# Swaps in a nanobody against a MaoC family dehydratase

The target is a MaoC family dehydratase from an unclassified Saccharopolyspora.

Target sequence: MTEAGEQLPEHRIGPVSAEKMKTMSALMRDANPIHFDESAVRALGLGERVINQGPLNQAYVLDMLSRWAGGADRVRGVRLRYLGTVFAGDHLCARGTVREVADEEGRRVAICDVQLDVLGGRTVLSGTATVLLEENR

Starting nanobody binder, numbered sequentially along the chain: QVQLVESGGGLVQAGGSLRLSCGASGTDFFPILMGWYRQASGKQRELVASIAEEGTTRYADSVKGRFTISRDNAKNTVYLQMNSLKPEDTAVYYCKALTLEWTPLYEYWGQGTQVTVSS

Structure prediction before any mutation:
Amino acid sequence: MTEAGEQLPEHRIGPVSAEKMKTMSALMRDANPIHFDESAVRALGLGERVINQGPLNQAYVLDMLSRWAGGADRVRGVRLRYLGTVFAGDHLCARGTVREVADEEGRRVAICDVQLDVLGGRTVLSGTATVLLEENR
Amino acid sequence: QVQLVESGGGLVQAGGSLRLSCGASGTDFFPILMGWYRQASGKQRELVASIAEEGTTRYADSVKGRFTISRDNAKNTVYLQMNSLKPEDTAVYYCKALTLEWTPLYEYWGQGTQVTVSS
């Protein structure tokens, strides 16, 4: 049975691909050049490497949650706060811990603390998620 | 939503030093870049120094070697140490923050603090 203190299976990502950022900018119609133009990143004083889109960073956490829950439809909510920048070439790890398990209309719901880390570096996202547990979990 | 509050300005003799501070407040605020701009009377606002969340810095040529920018990411606070001040450094100094969450890039500005360098 799922209990408070349980660690979610880690989800490792990387290296973050500058080519995928270009594709995602086109698909999302996101014209912000920091996602695909190193000259723009330098001109703004943001460093040397292109910067990953916020929604992609969030999706890595959602992927971890969806795999653990047994389906994306069981991820009932996520609130994330940005704490750092993700650059092309970074290696990431999404992590989570069950904070508590509550009963909601006869179904078990896990409240999780979640985060996204740059390996060898810092936490770049943190927050909470609500996951509907499968029966017998 | 976000407020930037500058402090540390004032009157100083040429050759002296000042330290400017700018604190940011507001929920869900993550500045990927913070910095200082200045505007002298009758002139356009110009970049003085900026510092990215990762620590990358930029300086105007006119202040290199004299000014040092730093930031405390835990407090969302940026500092400008200004040494060897000259009368031409006299200006209103504005704090700027640039944010990128999952929305368009937004700029926030403080109300400014006066720096006056006398001969």

All structures and binding outcomes here are computed, not measured.

## Isoleucine in place of Asp28, serine in place of Thr56

Problem: The binder's Asp28 (CDR1) grazes target Arg81, and Thr56 (CDR2) rests on target Gly47. What consequence do these swaps have for predicted binding?

Solution: Predicted binding becomes weaker, so the starting binder remains the parent sequence. No reliable pose emerges, though removing an acid near an arginine may contribute.

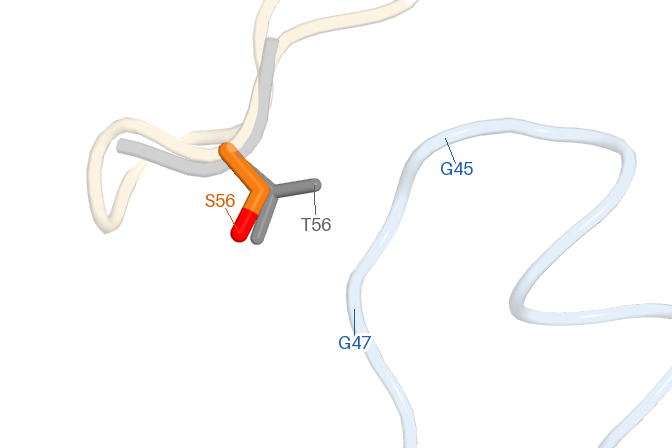
Serine in place of Thr56 near target Gly45 and Gly47, with the old side chain gray, the new one orange and target residues blue. Here and below, any dashes link polar atoms that lie close in one sampled model; a bond that most other predictions lack is treated as absent in the text.

## Phenylalanine in place of both Arg58 and Leu105

Problem: Arg58 (CDR2) hydrogen-bonds to the target's Ala43 backbone and lies against Gly45. Leu105 (CDR3) brushes target Asn32 and Leu44. Suppose both swaps are introduced. What happens to modelled binding?

Solution: It probably weakens, and neither swap is kept. The pose is uncertain, but phenylalanine cannot supply arginine's hydrogen bond.

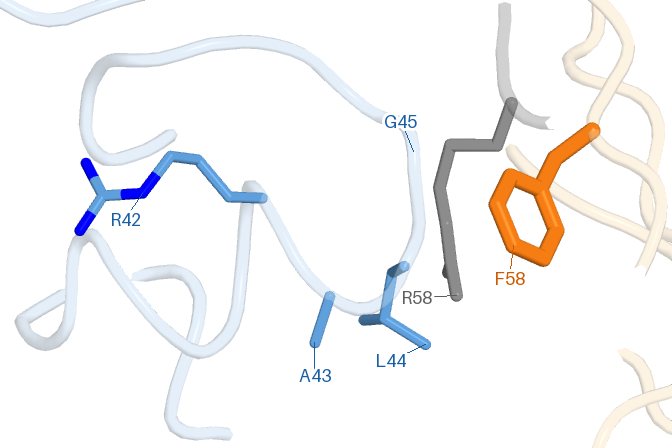
Phenylalanine in place of Arg58, with target residues Arg42 through Gly45.

## Valine in place of Phe30, lysine in place of Arg58

Problem: Phe30 (CDR1) covers target Tyr82, Leu83 and Gly84, while Arg58 holds the target's Ala43 backbone. Does this variant lose predicted affinity?

Solution: No, it gains predicted affinity and becomes the parent sequence. Val30 touches target Leu83, and both it and Asp28 form backbone hydrogen bonds with target Tyr82. Lys58 keeps the Ala43 bond. A smaller residue 30 may let CDR1 settle against the target strand, though neither swap is tested alone.

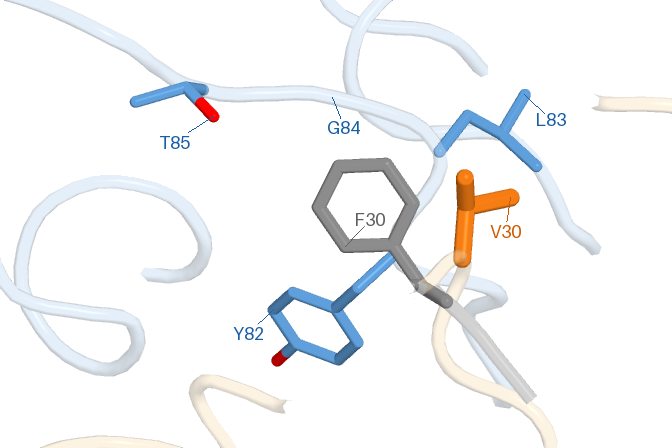
Valine in place of Phe30, with target residues Tyr82 through Thr85.

## Phenylalanine in place of Leu33, aspartate in place of Glu54

Problem: Leu33 (CDR1) sits on target Leu46, and Glu54 (CDR2) on target Phe87. How do these swaps affect predicted binding?

Solution: It becomes weaker, and the parent sequence stands. The binder shifts: Phe33 meets target Leu44, Asp54 has no stable contact, and Asp28 loses its bond to target Tyr82. The larger ring may displace the binder.

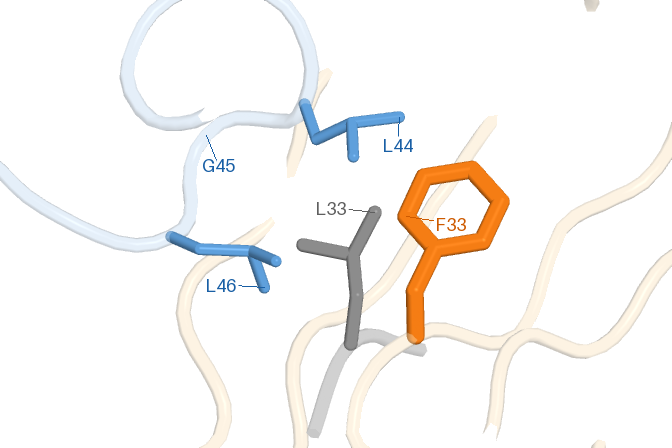
Phenylalanine in place of Leu33, with target Leu44, Gly45 and Leu46.

## Phenylalanine in place of both Val30 and Leu105

Problem: Val30 bonds to the target's Tyr82 backbone and touches Leu83, while Leu105 lies against target Asn32. If both are swapped, what happens to modelled binding?

Solution: Probably little changes, and the parent sequence stays. In a shifted pose, Phe30 covers target Tyr82 through Gly84, but the backbone bonds to Tyr82 vanish and Phe105 finds no steady partner. New contacts, including binder Trp102 with target Met28, may compensate.

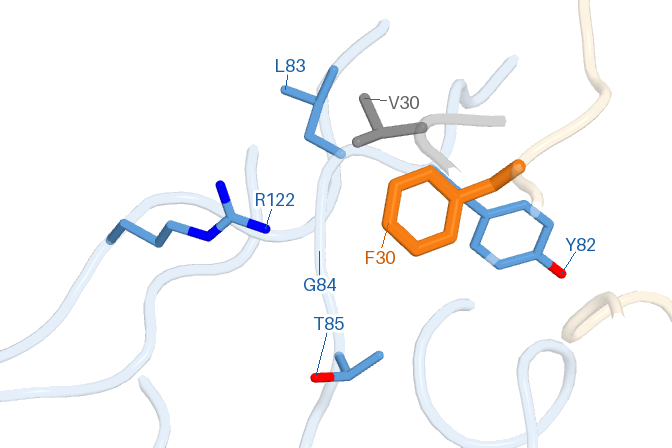
Phenylalanine in place of Val30, with target Tyr82 through Thr85 and Arg122.

## Asparagine in place of Val30, tyrosine in place of Leu33, valine in place of Thr56

Problem: Val30 meets target Tyr82 and Leu83, Leu33 meets target Leu46, and Thr56 skims target Gly45 and Gly47. Is this variant predicted to lose affinity?

Solution: Yes, predicted affinity is lost, and the swaps are dropped. Without a dependable pose the cause is unclear, although a ring at position 33 again accompanies a decline.

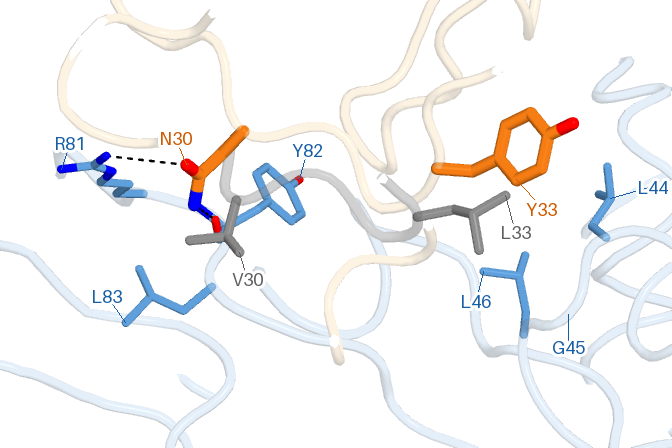
Asparagine in place of Val30 and tyrosine in place of Leu33, near target Leu46, Tyr82 and Leu83.

## Glutamine in place of Asp28, leucine in place of Ala52

Problem: Asp28 forms a salt bridge with target Arg81 and a backbone bond with Tyr82. Ala52 (CDR2) touches target Leu46. What do these swaps do to computed binding?

Solution: It becomes much weaker, leaving the parent sequence unchanged. No trustworthy pose is found. Glutamine lacks the charge for a salt bridge, and leucine may crowd target Leu46.

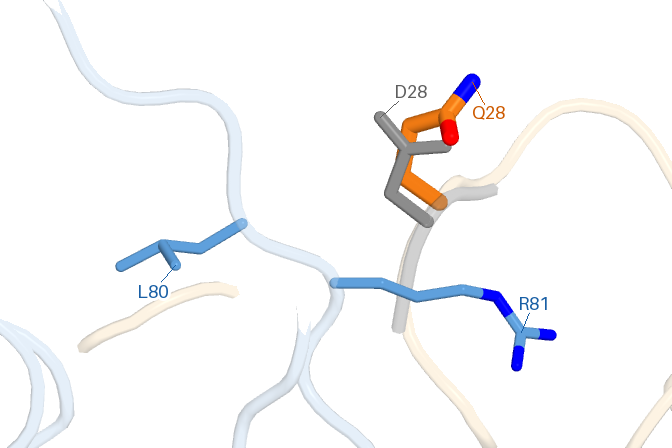
Glutamine in place of Asp28, with target Leu80 and Arg81.

## Tyrosine in place of both Phe29 and Thr56

Problem: Phe29 (CDR1) leans on target Tyr82, while Thr56 hardly reaches target Gly45 and Gly47. Suppose both become tyrosine. How does predicted binding respond?

Solution: It likely improves, and this design becomes the parent sequence. Tyr29 keeps the Tyr82 contact. Tyr56 spreads over the target loop from Gly45 to Glu48 and hydrogen-bonds to Glu48. Glycines leave backbone exposed for a flat ring, which may explain the gain, though Tyr29 could contribute.

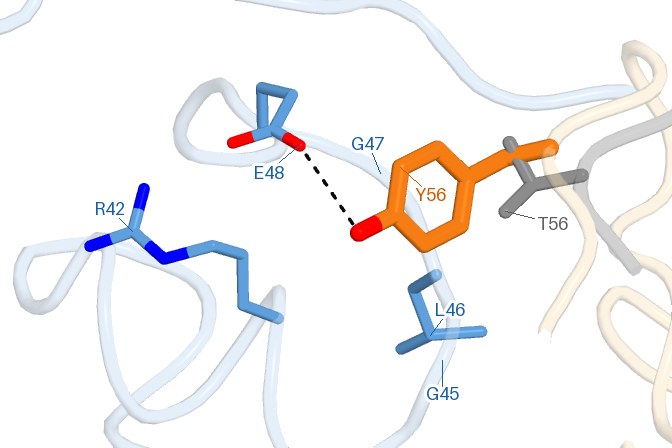
Tyrosine in place of Thr56, with target Arg42 and Gly45 through Glu48.

## Glycine in place of Ile32, isoleucine in place of Leu105

Problem: Ile32 (CDR1) presses on target Leu46 and Thr85, and Leu105 grazes target Asn32 and Leu44. Does this variant lose modelled affinity?

Solution: Yes, modelled affinity falls, and neither swap survives. Ile105 meets target Asn32, but Gly32 scarcely reaches target Leu46, and binder Leu100 moves from target Ile34 to Leu46. Lost hydrophobic packing is a plausible cause.

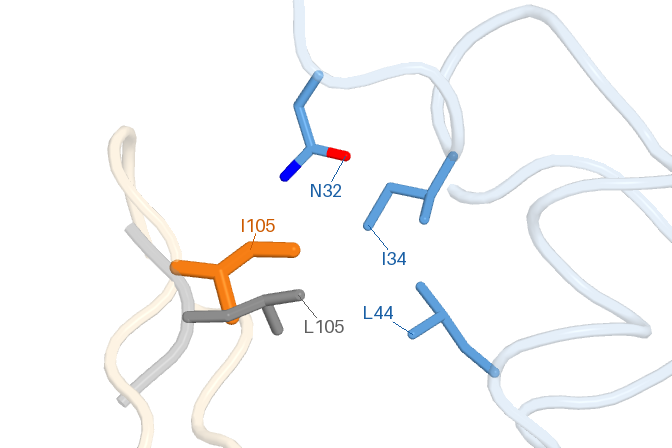
Isoleucine in place of Leu105, with target Asn32, Ile34 and Leu44.

## Arginine in place of both Glu54 and Lys58

Problem: Glu54 lies against target Phe87 and Arg122, and Lys58 bonds to the target's Ala43 backbone. What consequence follows for predicted binding?

Solution: Essentially none, so the parent sequence stays. Arg54 keeps Phe87, bonds to the target's Thr85 backbone and pairs with Asp90, but nears the positive Arg49. Attraction and repulsion may cancel. Arg58 keeps the Ala43 bond and adds target Gly45.

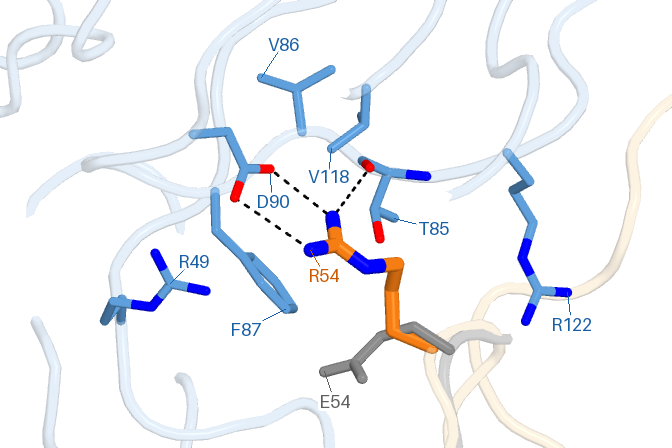
Arginine in place of Glu54, with target Arg49, Thr85, Phe87 and Asp90.

## Alanine in place of Ile32, glycine in place of Leu33, arginine in place of Glu101

Problem: Ile32 and Leu33 together cover target Gly45, Leu46 and Thr85. Glu101 (CDR3) has no lasting target contact. Suppose all three are swapped. What happens to computed binding?

Solution: It probably weakens greatly, and the design is discarded. Ala32 and Gly33 only brush target Leu46, binder Tyr56 loses it, and Arg101 finds no partner. Stripping the hydrophobic cover from Leu46 is the likeliest reason.

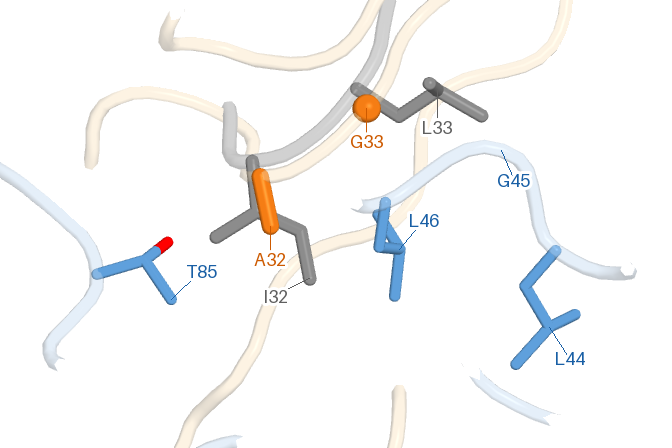
Glycine in place of Leu33 and alanine in place of Ile32, with target Leu44 through Leu46 and Thr85.

## Glutamine in place of Asp28, aspartate in place of Glu54, phenylalanine in place of Trp102

Problem: Asp28 contacts target Arg81, Glu54 target Phe87 and Arg122, and Trp102 (CDR3) target Pro55 and Gln58. Does predicted affinity drop?

Solution: Yes, it drops, and the parent sequence stands. Gln28 retains a backbone bond to target Arg81 but packs less. Asp54 keeps both neighbors, and Phe102 keeps its own while adding target Gly54. These contacts do not clearly explain the loss.

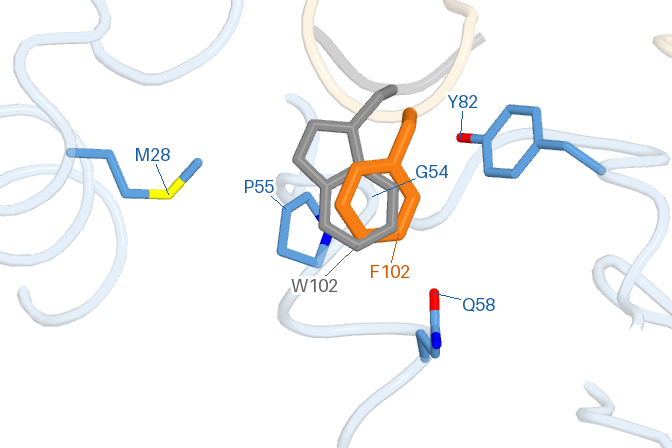
Phenylalanine in place of Trp102, with target Gly54, Pro55 and Gln58.

## Leucine in place of Glu53, valine in place of both Lys58 and Leu105

Problem: Glu53 (CDR2) touches target Gly84, bonds to the Thr85 backbone and forms a salt bridge with Arg122. Lys58 bonds to target Ala43, and Leu105 skims target Asn32 and Leu44. What is the effect on modelled binding?

Solution: It becomes much weaker, and nothing is carried forward. Leu53 meets target Leu83 and Gly84 but holds Arg122 only through its own backbone. Both valines make just glancing contact. Losing the polar anchors at 53 and 58 probably matters most.

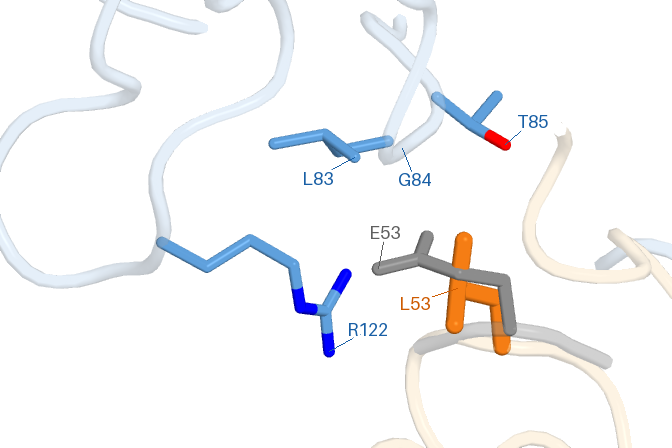
Leucine in place of Glu53, with target Leu83 through Thr85 and Arg122.

## Alanine in place of Val30, arginine in place of Lys58, glutamine in place of Pro104

Problem: Val30 meets target Tyr82 and Leu83, Lys58 bonds to target Ala43, and Pro104 (CDR3) has no stable contact. If all three are swapped, what happens to predicted binding?

Solution: It likely improves greatly, making this the parent sequence. Ala30 keeps valine's contacts, Arg58 bonds to the target backbone at Ala43 and Leu44, and Gln104 bonds to target Asp30. Binder Asp28 gains a salt bridge with target Arg79 and regains its Tyr82 bond. The added polar links plausibly share the credit.

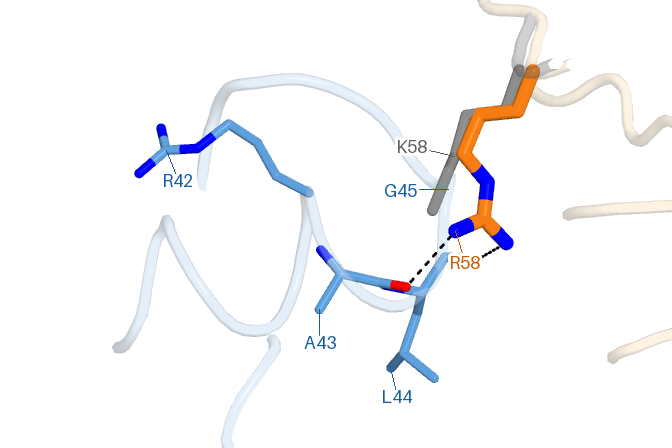
Arginine in place of Lys58, with target residues Arg42 through Gly45.

## Threonine in place of Glu54, aspartate in place of Tyr56

Problem: Glu54 touches target Phe87 and pairs with Arg49, but sits near the like-charged Asp90. Tyr56 covers target Gly45 through Glu48. Does this variant lose computed affinity?

Solution: No, computed affinity is about preserved, and the parent sequence stays. Thr54 keeps Phe87, while Asp56 merely grazes Gly47. Relief from Asp90 and new bonds from binder Glu53 and Arg58 to target Thr85 and Arg42 may offset the lost ring.

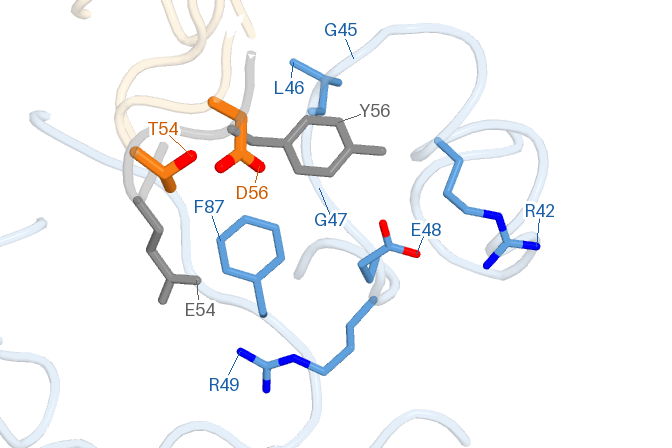
Aspartate in place of Tyr56 and threonine in place of Glu54, with target Gly45 through Arg49 and Phe87.

## Lysine in place of Arg58, arginine in place of Thr99

Problem: Arg58 bonds to the target backbone at Ala43 and Leu44 and touches Gly45. Thr99 (CDR3) has no steady target partner. What consequence do these swaps have for predicted binding?

Solution: It becomes weaker, and both are dropped. Lys58 loses only the Leu44 bond, and Arg99 makes no lasting contact. That bond may matter, but lysine serves well in earlier designs, so Arg99 could be responsible.

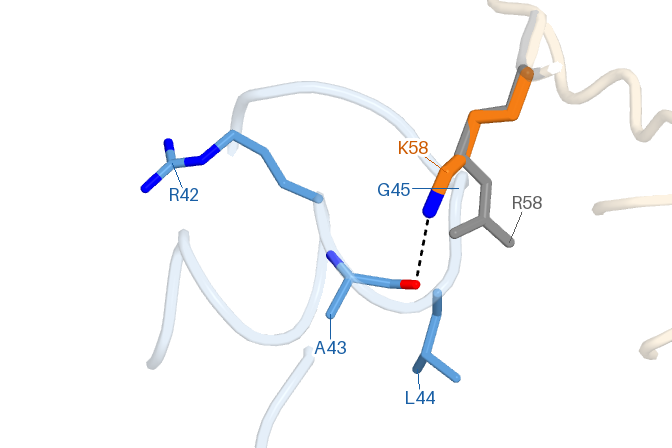
Lysine in place of Arg58, with target residues Arg42 through Gly45.

## What this target wants from a binder

The best design carries Tyr29, Ala30, Tyr56 and Gln104, with Arg58 restored. It is predicted to bind far better than the starting binder, with a confidently modelled interface.

Final sequence: QVQLVESGGGLVQAGGSLRLSCGASGTDYAPILMGWYRQASGKQRELVASIAEEGYTRYADSVKGRFTISRDNAKNTVYLQMNSLKPEDTAVYYCKALTLEWTQLYEYWGQGTQVTVSS

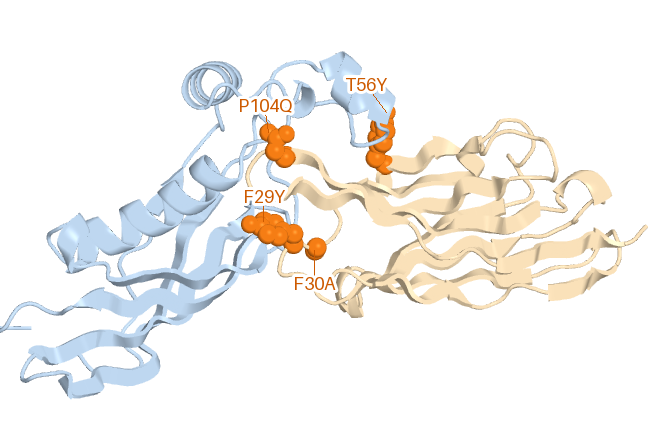
The final complex, with the target pale blue, the binder pale orange and side chains that differ from the start as orange spheres.

Since swaps always come in groups, these preferences are inferences. The predictions favor hydrophobic Ile32 and Leu33 with a small Ala52 around target Leu46. Along the target strand, they favor an acid at 28 for Arg79 and Arg81, a ring at 29 for Tyr82, and a small residue at 30, although phenylalanine is tolerated there.

In CDR2, they favor Glu53 for target Arg122 and a long hydrogen-bond donor at 58, perhaps best arginine, for the target's Ala43 and Leu44 backbone. Tyr56 suits the glycine-rich loop but appears replaceable, and position 54 accepts glutamate, arginine or threonine.

In CDR3, the best design places Leu100 on target Ile34 and His35, Trp102 on target Pro55 and Gln58, and polar Thr103 and Gln104 at target Asp30.

The predictions argue against removing the acids at 28 or 53, shrinking 32 or 33, adding bulk at 33 or 52, and putting a nonpolar side chain at 58.